Recognition of a nitroreductase surface by a helical minibinder

An arginine stood out on one helix of the target, a nitroreductase from Actinomycetes. Near it lay a helix bearing acidic and hydrophobic side chains, and a loop rich in phenylalanine. A 75-residue minibinder with three helices was modelled across this site.

Target sequence: MAIHTPKTREELAGHLSPKRLTAEVFERAVSAGAAESRTYSKGAPKSAPNMTRWFRTVEFMHDELMLLKLDWKRSDPQNLPYFSQADLNLGLIASSGDEFTGVAWGTPSTKNPKGSAFAKRVDENGQGALFAQQTADGGGIDVKYLWILLYNERDGMVYLELSRPKSMAGKQIDSWLDRIIFPPFDLALGAFTFEETEADDESFGFTIARR

Starting binder: MSQPVDKELLLRVARKAARAAEKHRRSMSRKARRVARKLRKLIRRIERAPGDEVPPKAANTVLDYYAYIFSRLGQ

Co-folded model of the target and the binder:
């Protein structure tokens, strides 16, 4: 198991860019989902905030992944929103995680039990890791199947990790192949602190002519 | 975003945020309404720009405003 706890934006980008990802894709998506979940009145069903958080997180990830123009595709096998990057053999799912999300000492899991289709994909990750070990010295195929964006909001903070599950015990993940743990951020302050600055063409990077 | 992005797709995202801001205007803070105004101006600038791509700085600004506006709905 590889656990990475990048401390700087550059270090985090170093883990994500080879996967054709950016931290901002996930941070914006989870922040927007968490904030929108708070728009329901007290009369809404108690499950609505968590469901809305997940729906909007997936929607924002979809929008930003498509904008990257890095060949991410969206599909919904068995009604599971699934993002794939075929050149890198990567699959990506967003899921709420338990209170060990973002905790290097703990073993996080998905907050809710998962069905057999999810478990099969996790099991394929474990089998792929064994295959990669067997062929590593021969320049074999680098098999990467399922990565999960786990997110958990607790005590006003957002915790994120992008992690590759290894195995299930029952309906819960019980081990990981890789964990990339993001620095947590304060939801009230947001990841989107910015100051008003100039709003001209140069500040936005527009160019008048090409060479 | 470290590369230029597709203009049409970015505008769809930006307009979604602008519509959400207009729909919830009464419940938004003064800062959030100012960000929505800046977003609308940036949308118009992108619409006028030649070509079918948007520079990374402008795209990231749209996405920051997008996430900020949605983070402040009901505030």
């Amino acid at each position: 198991m590889a656990i990475h706890t990048p401390k700087t934006r550059e270090e985090l980008a170093g883990h994500l860019s080879p996967k054709r990802l950016t931290a901002e894709v996930f941070e914006r998506a989870v922040s927007a989902g968490a904030a929108e979940s708070r728009t329901y009145s007290k009369g809404a069903p108690k499950s609505a905030p968590n469901m809305t958080r997940w729906f909007r997180t997936v929607e924002f990830m979809h929008d930003e992944l498509m904008l990257l123009k890095l060949d991410w595709k969206r599909s919904d096998p068995q009604n599971l929103p699934y993002f794939s990057q075929a050149d890198l053999n990567l699959g990506l799912i967003a899921s709420s995680g338990d209170e060990f999300t973002g905790v290097a000492w703990g073993t996080p899991s998905t907050k809710n039990p998962k069905g057999s289709a999810f478990a099969k994909r996790v099991d394929e990750n474990g089998q792929g890791a064994l295959f990669a070990q067997q062929t590593a010295d021969g320049g074999g195929i680098d098999v990467k199947y399922l990565w999960i964006l786990l997110y958990n909001e607790r005590d006003g903070m957002v915790y994120l990790e992008l992690s590759r599950p290894k195995s299930m015990a029952g309906k819960q993940i019980d081990s990981w192949l890789d964990r990339i743990i993001f620095p947590p951020f304060d939801l009230a302050l947001g990841a989107f602190t910015f100051e008003e600055t100039e709003a001209d063409d140069e500040s936005f990077g527009f160019t008048i002519a090409r060479r | 975003m470290s590369q230029p992005v597709d203009k049409e797709l970015l505008l769809r995202v930006a307009r979604k945020a602008a519509r959400a801001a207009e729909k919830h205007r009464r419940s938004m803070s003064r800062k959030a309404r100012r960000v929505a105004r800046k977003l609308r101006k940036l949308i118009r600038r992108i619409e006028r720009a030649p070509g079918d791509e948007v520079p990374p700085k402008a795209a990231n600004t749209v996405l920051d405003y997008y996430a900020y506006i949605f983070s402040r709905l009901g505030q």

The structures and effects described here were computed predictions, and none was tested by experiment. Each mutant was made from the baseline, the best design so far, and replaced it only if predicted to bind better. All changes were in the binder.

1. L9K and K38T altered a first-helix leucine resting on target M66 and L67, and a second-helix lysine salt-bridged to target E196. Engagement with the target was predicted to be impaired. No reliable pose emerged; losing either the hydrophobic contact or the ion pair could have been responsible.

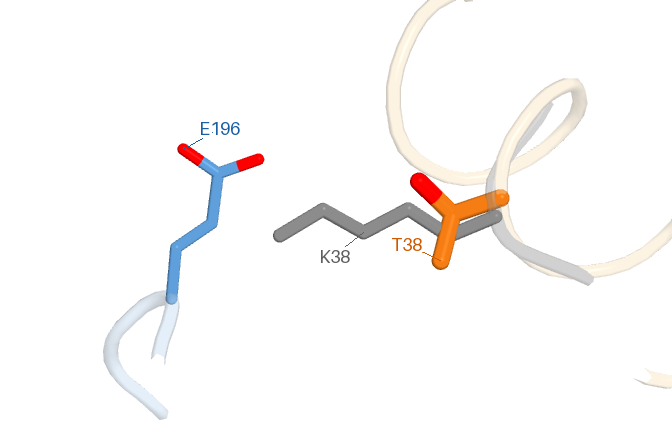
K38T is overlaid on the baseline pose near target E196, with the old side chain gray, the new one orange and the target blue. Throughout, dashed lines are the polar contacts of just the one model drawn; the description keeps to bonds found in a majority of the models.

2. L9M, L10K and K57M replaced two leucines lying against target L67 and a third-helix lysine lying against target F204. With these in place, the binder was expected to bind worse. Its placement was uncertain, though a charge beside the target leucine was a plausible liability.

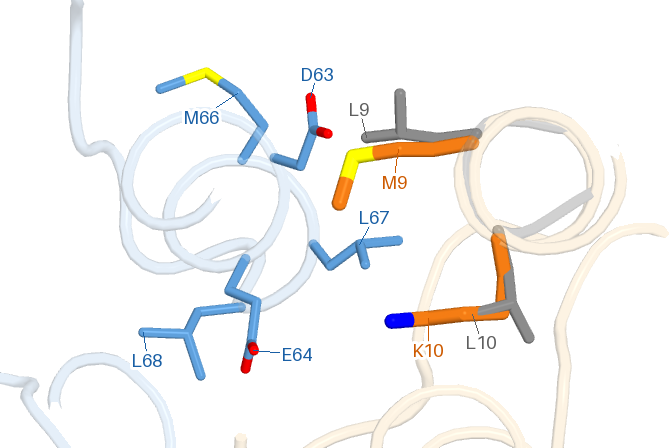
L9M and L10K are overlaid on the baseline pose near target M66, L67 and L68.

3. D64N neutralized a third-helix aspartate that formed a salt bridge with the target's arginine, R28. Predicted binding improved, and the change was carried forward. N64 hydrogen-bonded to the same arginine. The amide probably preserved a polar partnership while costing less to withdraw from water than a carboxylate.

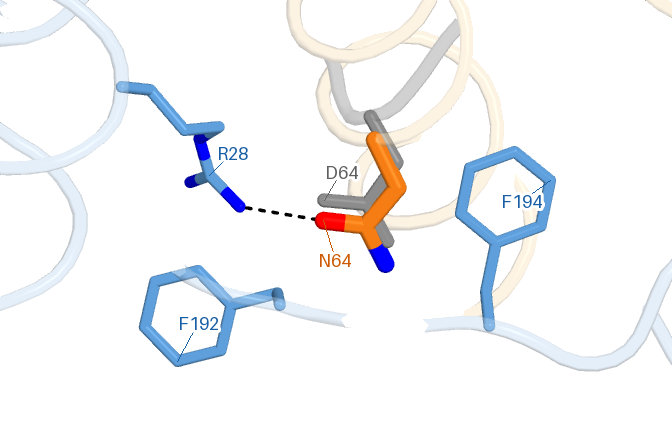
D64N is shown with target R28, F192 and F194.

4. K38F, K57M and F70I changed residues that touched, respectively, target E196, F204, and the pair A32 and F60. The computed effect was strongly unfavorable for binding. The complex could not be modelled with confidence, and the loss of the third-helix ring at position 70 was only one possible cause.

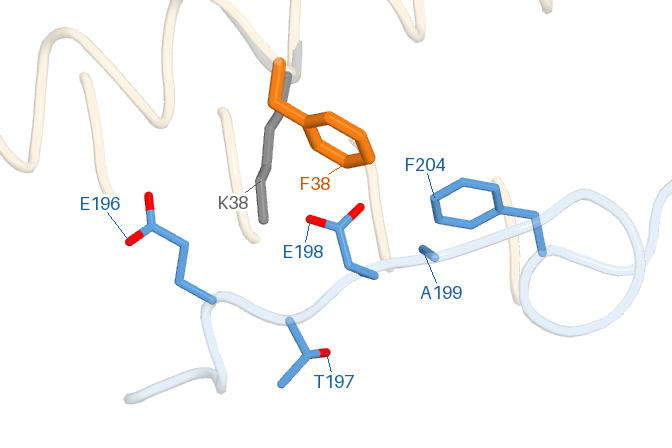
K38F is overlaid on the baseline pose near target E196, E198 and F204.

5. M1E, L10M and V13M altered the terminal methionine, on target L67 and L68, and two first-helix residues, on target L67 and D63. Predicted engagement was severely impaired. No dependable pose was found. A glutamate may have been ill suited to the target's leucines, but it was not tested alone.

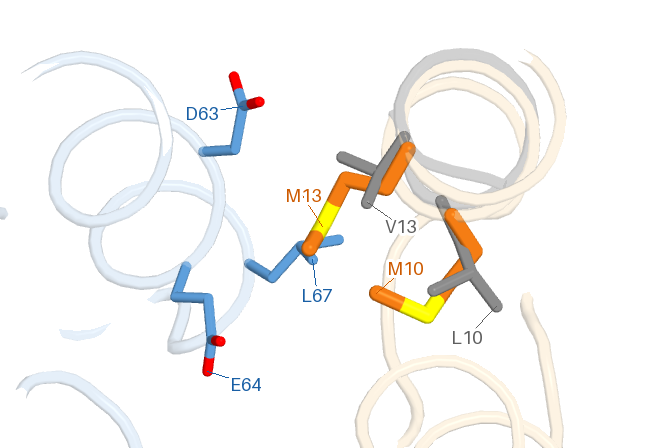
V13M and L10M are overlaid on the baseline pose near target D63, E64 and L67.

6. V13L and A58V enlarged the valine on target D63 and a third-helix alanine on target F204 and F206. This mutant was expected to bind worse. L13 met target E64, and V58 met target S203 and F204, while binder R45 and I46 exchanged target F206 for F204. The added bulk may have disturbed the loop's fit in this pose.

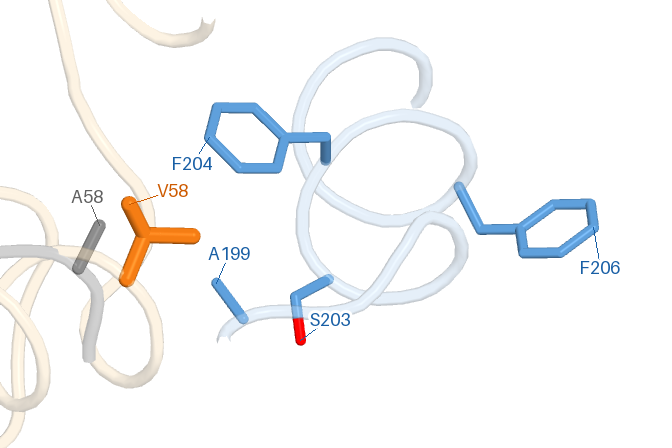
A58V is shown with target S203, F204 and F206.

7. N60D put a charge on a third-helix residue that only grazed target R28. Binding was predicted to be compromised. An acid near an arginine looked complementary, but without a trustworthy pose the contacts offered no explanation.

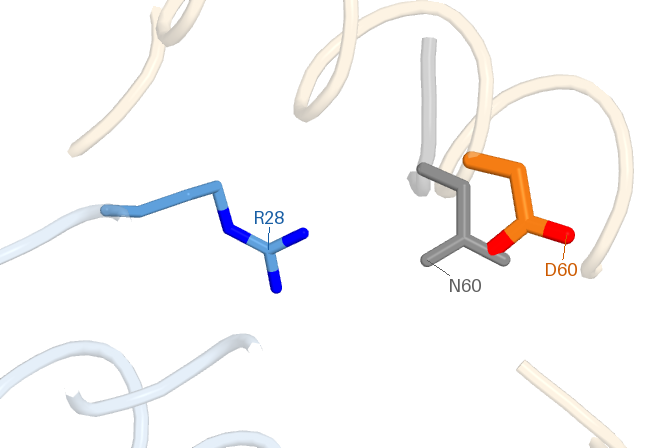
N60D is shown beside target R28.

8. P55V and L63K replaced a loop proline on target G205 and F206, and a third-helix leucine nestled among target R28, E64 and L67. The modelled effect was highly unfavorable. No binding mode was clear. Lysine may have spoiled the leucine's close fit and repelled the arginine, although the proline's loss could also have mattered.

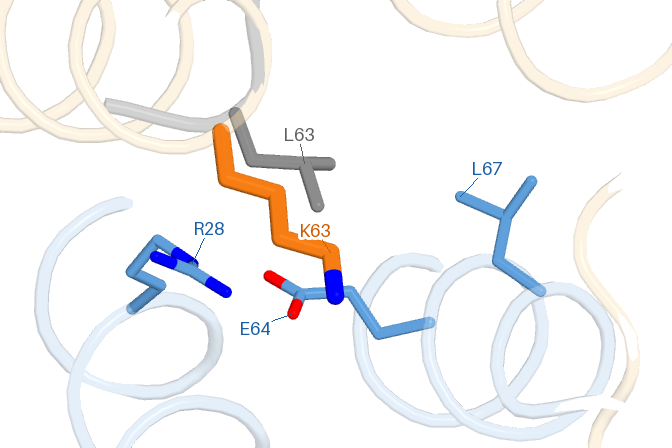
L63K is overlaid on the baseline pose among target R28, E64 and L67.

9. L63I exchanged that same leucine, among target R28, E64 and L67, for its isomer. Engagement was predicted to weaken, and the pose was again uncertain. Since size and hydrophobicity hardly differed, the position apparently depended on leucine's shape or its greater preference for a helix.

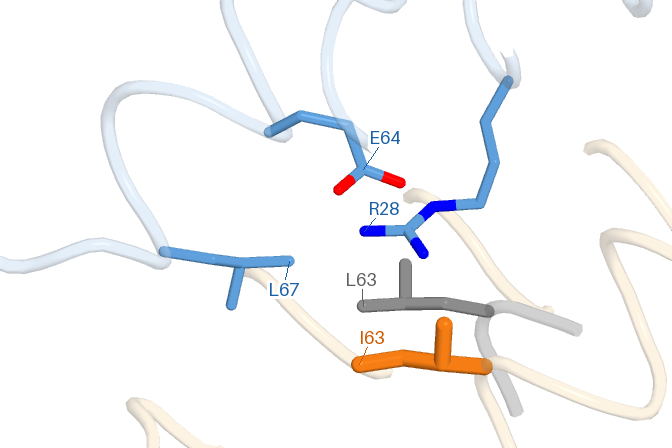
L63I is shown among target R28, E64 and L67.

10. A58V, N60D and Y66R came together on the third helix. The alanine had touched target F204 and F206, the asparagine had brushed target R28, and the tyrosine had lain on target F60 and hydrogen-bonded to target E64. With all three in place, the binder was predicted to bind far better, and it became the baseline. In a shifted pose, D60 formed a salt bridge with target R28, while R66 rested on target F60 and paired with target D63. V58 had no lasting contact. Because the other two changes had appeared in poorer mutants, R66 plausibly made the difference, perhaps by favoring a pose that allowed both ion pairs, though it was never tried alone.

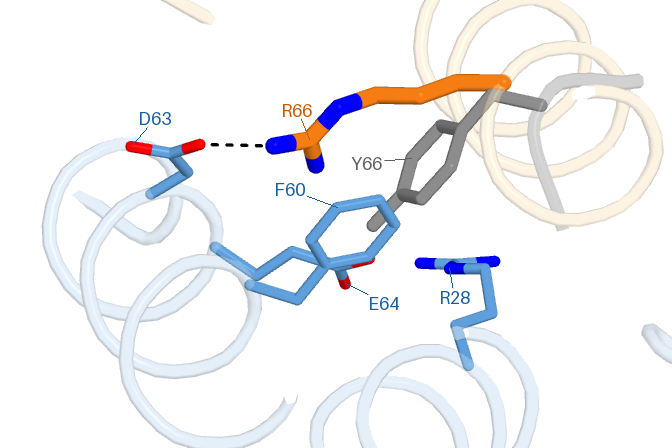
Y66R is shown with target R28, F60, D63 and E64.

11. K16L, R34K and A67K changed a first-helix lysine paired with target E59, a second-helix arginine without a stable partner, and a third-helix alanine against target R28. Predicted binding was badly compromised. No pose was convincing; a lost salt bridge and a lysine crowding the target arginine were both reasonable suspects.

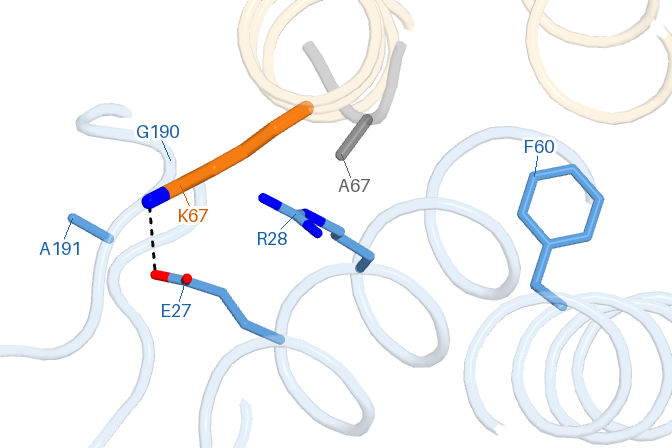
A67K is shown with target E27, R28 and F60.

12. S2E, V13L and P55D altered a loop serine with no regular contact, the valine on target D63, and the proline, by then only skimming target F206. The computed effect was favorable, and all three were kept. The pose shifted, and L13 reached target L67 as well as D63. E2 scarcely met target S17, and D55 had no consistent partner. Leucine's longer hydrophobic reach may have helped in this setting, unlike that of mutant 6.

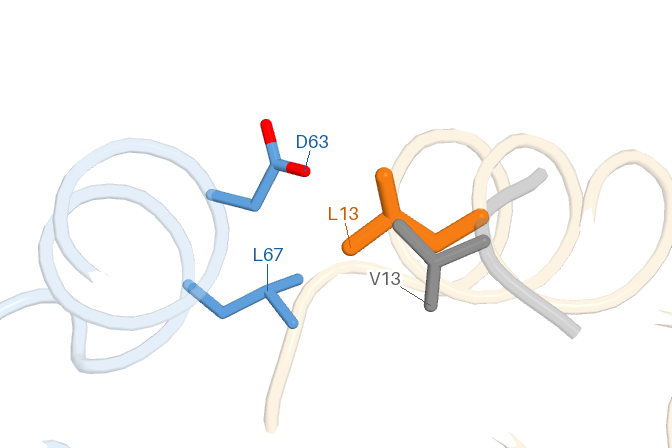
V13L is shown with target D63 and L67.

13. K38N, L63F and S71H replaced the lysine paired with target E196, the leucine among target R28, E64 and L67, and a third-helix serine lightly touching target S31 and A35. Engagement was predicted to be greatly impaired. The binder could not be placed reliably, possibly because a ring was too bulky at position 63 or 71.

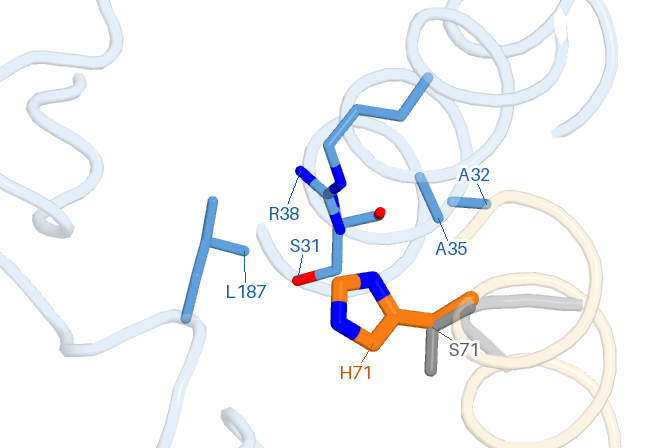
S71H is overlaid on the baseline pose near target S31, A32 and A35.

14. M1V and F70Y shortened the terminal residue on target L68 and added a hydroxyl to the ring on target R56 and F60. The mutant was expected to bind better and became the baseline. Y70 kept both contacts and added target A32, binder S71 settled on target S31, and V1 only brushed target L68. Closer seating of the third helix may have outweighed contacts lost between L13 and target L67, and between K38 and target E196.

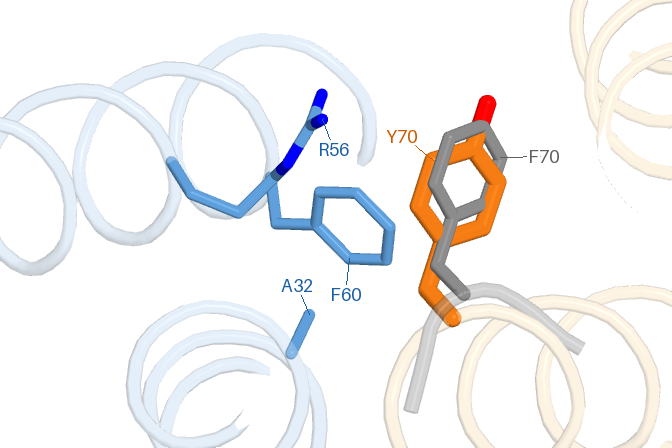
F70Y is shown with target A32, R56 and F60.

15. K38L, Y65Q and Y70I replaced the now unpaired lysine and two third-helix tyrosines, one on target F206 and the other on target A32, R56 and F60. Modelled binding was severely compromised. No credible pose remained, probably because two broad aromatic surfaces had been removed together.

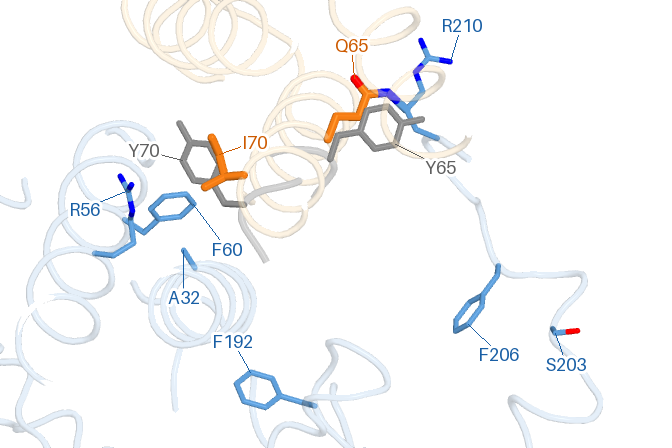
Y70I and Y65Q are shown with target A32, R56, F60 and F206.

16. A67L enlarged the alanine against target R28. The predicted effect was unfavorable. Leucine additionally reached target S31, A32, F60 and F192, but the pose moved: Y70 left target A32, S71 left target S31, and R72 lost its hydrogen bond to the backbone of target A188. The larger side chain seemingly gained its contacts at its neighbors' expense.

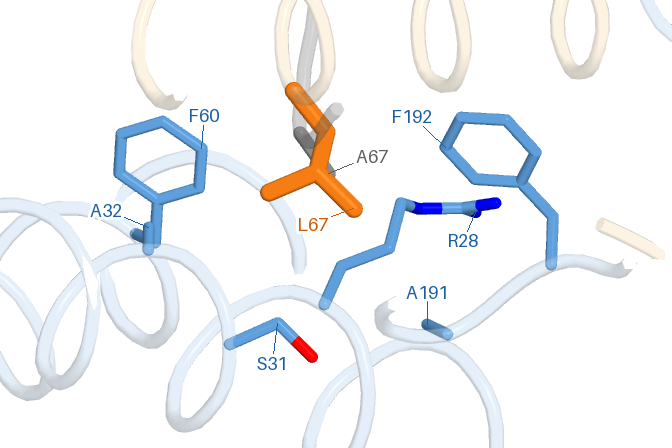
A67L is shown with target R28, S31, A32, F60 and F192.

17. L9F, K41I and Y68F changed one residue in each helix, in glancing contact with target L67, D201 and F192 respectively. Predicted engagement was roughly preserved, and the baseline stood. F9 lay on target M66 and L67, F68 lay on target F192 and F194, and I41 had no persistent contact. The extra packing brought no evident net benefit.

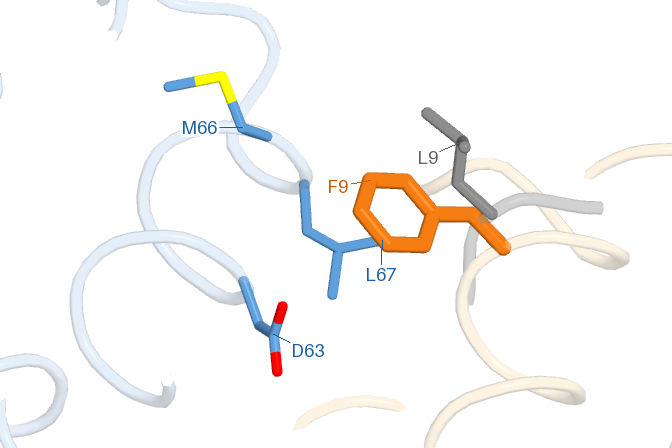
L9F is shown with target D63, M66 and L67.

18. L13I, N64D and S71T altered the leucine on target D63, the asparagine contacting target R28, F192 and F206, and the serine on target S31. With these in place, the binder was predicted to bind worse. I13 added target L67 and T71 added target A35, while D64 salt-bridged target R28 and traded its aromatic neighbors for target F194. The pose shifted, and Y70 lost target A32. In keeping with mutant 3, the restored charge was a likely contributor.

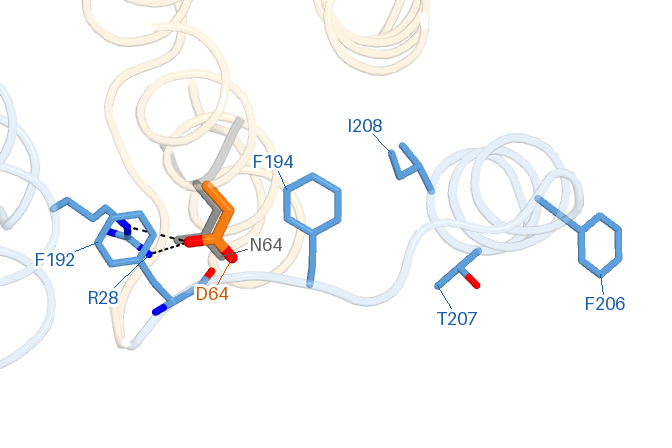
N64D is shown with target R28, F192, F194 and F206.

The best design was mutant 14, which carried M1V, S2E, V13L, P55D, A58V, N60D, D64N, Y66R and F70Y. It was predicted to bind far better than the starting binder, with a confidently modelled interface.

Final binder: VEQPVDKELLLRLARKAARAAEKHRRSMSRKARRVARKLRKLIRRIERAPGDEVDPKVADTVLNYRAYIYSRLGQ

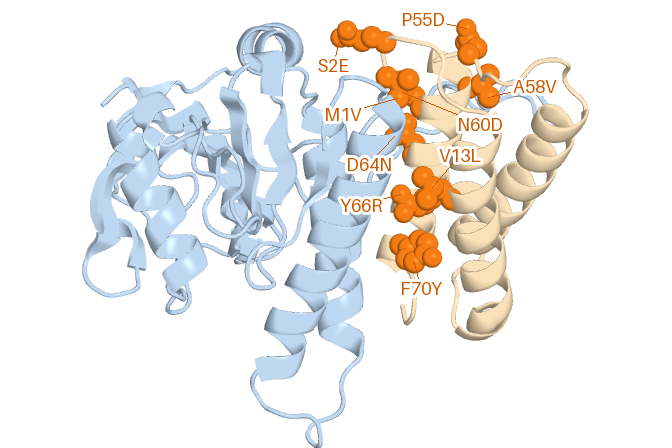
The final complex is shown with the target pale blue, the binder pale orange and the side chains that differ from the start as orange spheres.

The predictions favored an interface carried by the binder's third helix. Around target R28, they preferred leucine at 63, a neutral amide at 64 and a small alanine at 67. Aspartate at 60 was favored when it arrived with valine at 58 and arginine at 66, the partner of target D63, but not alone. Tyrosine at 70 covered target A32, R56 and F60, and R72 held the target backbone at L187 and A188.

On the flanks, binder V5 and L10 supplied hydrophobic cover for target L67, while L42, K57, V58 and Y65 met the target loop's phenylalanines. Binder K16 and E53 complemented target E59 and K69. The predictions argued against reshaping position 63, charging 64 or enlarging 67 and, less directly, against removing the ring at 70 or placing charges at 1, 9 and 10 beside the target's leucines.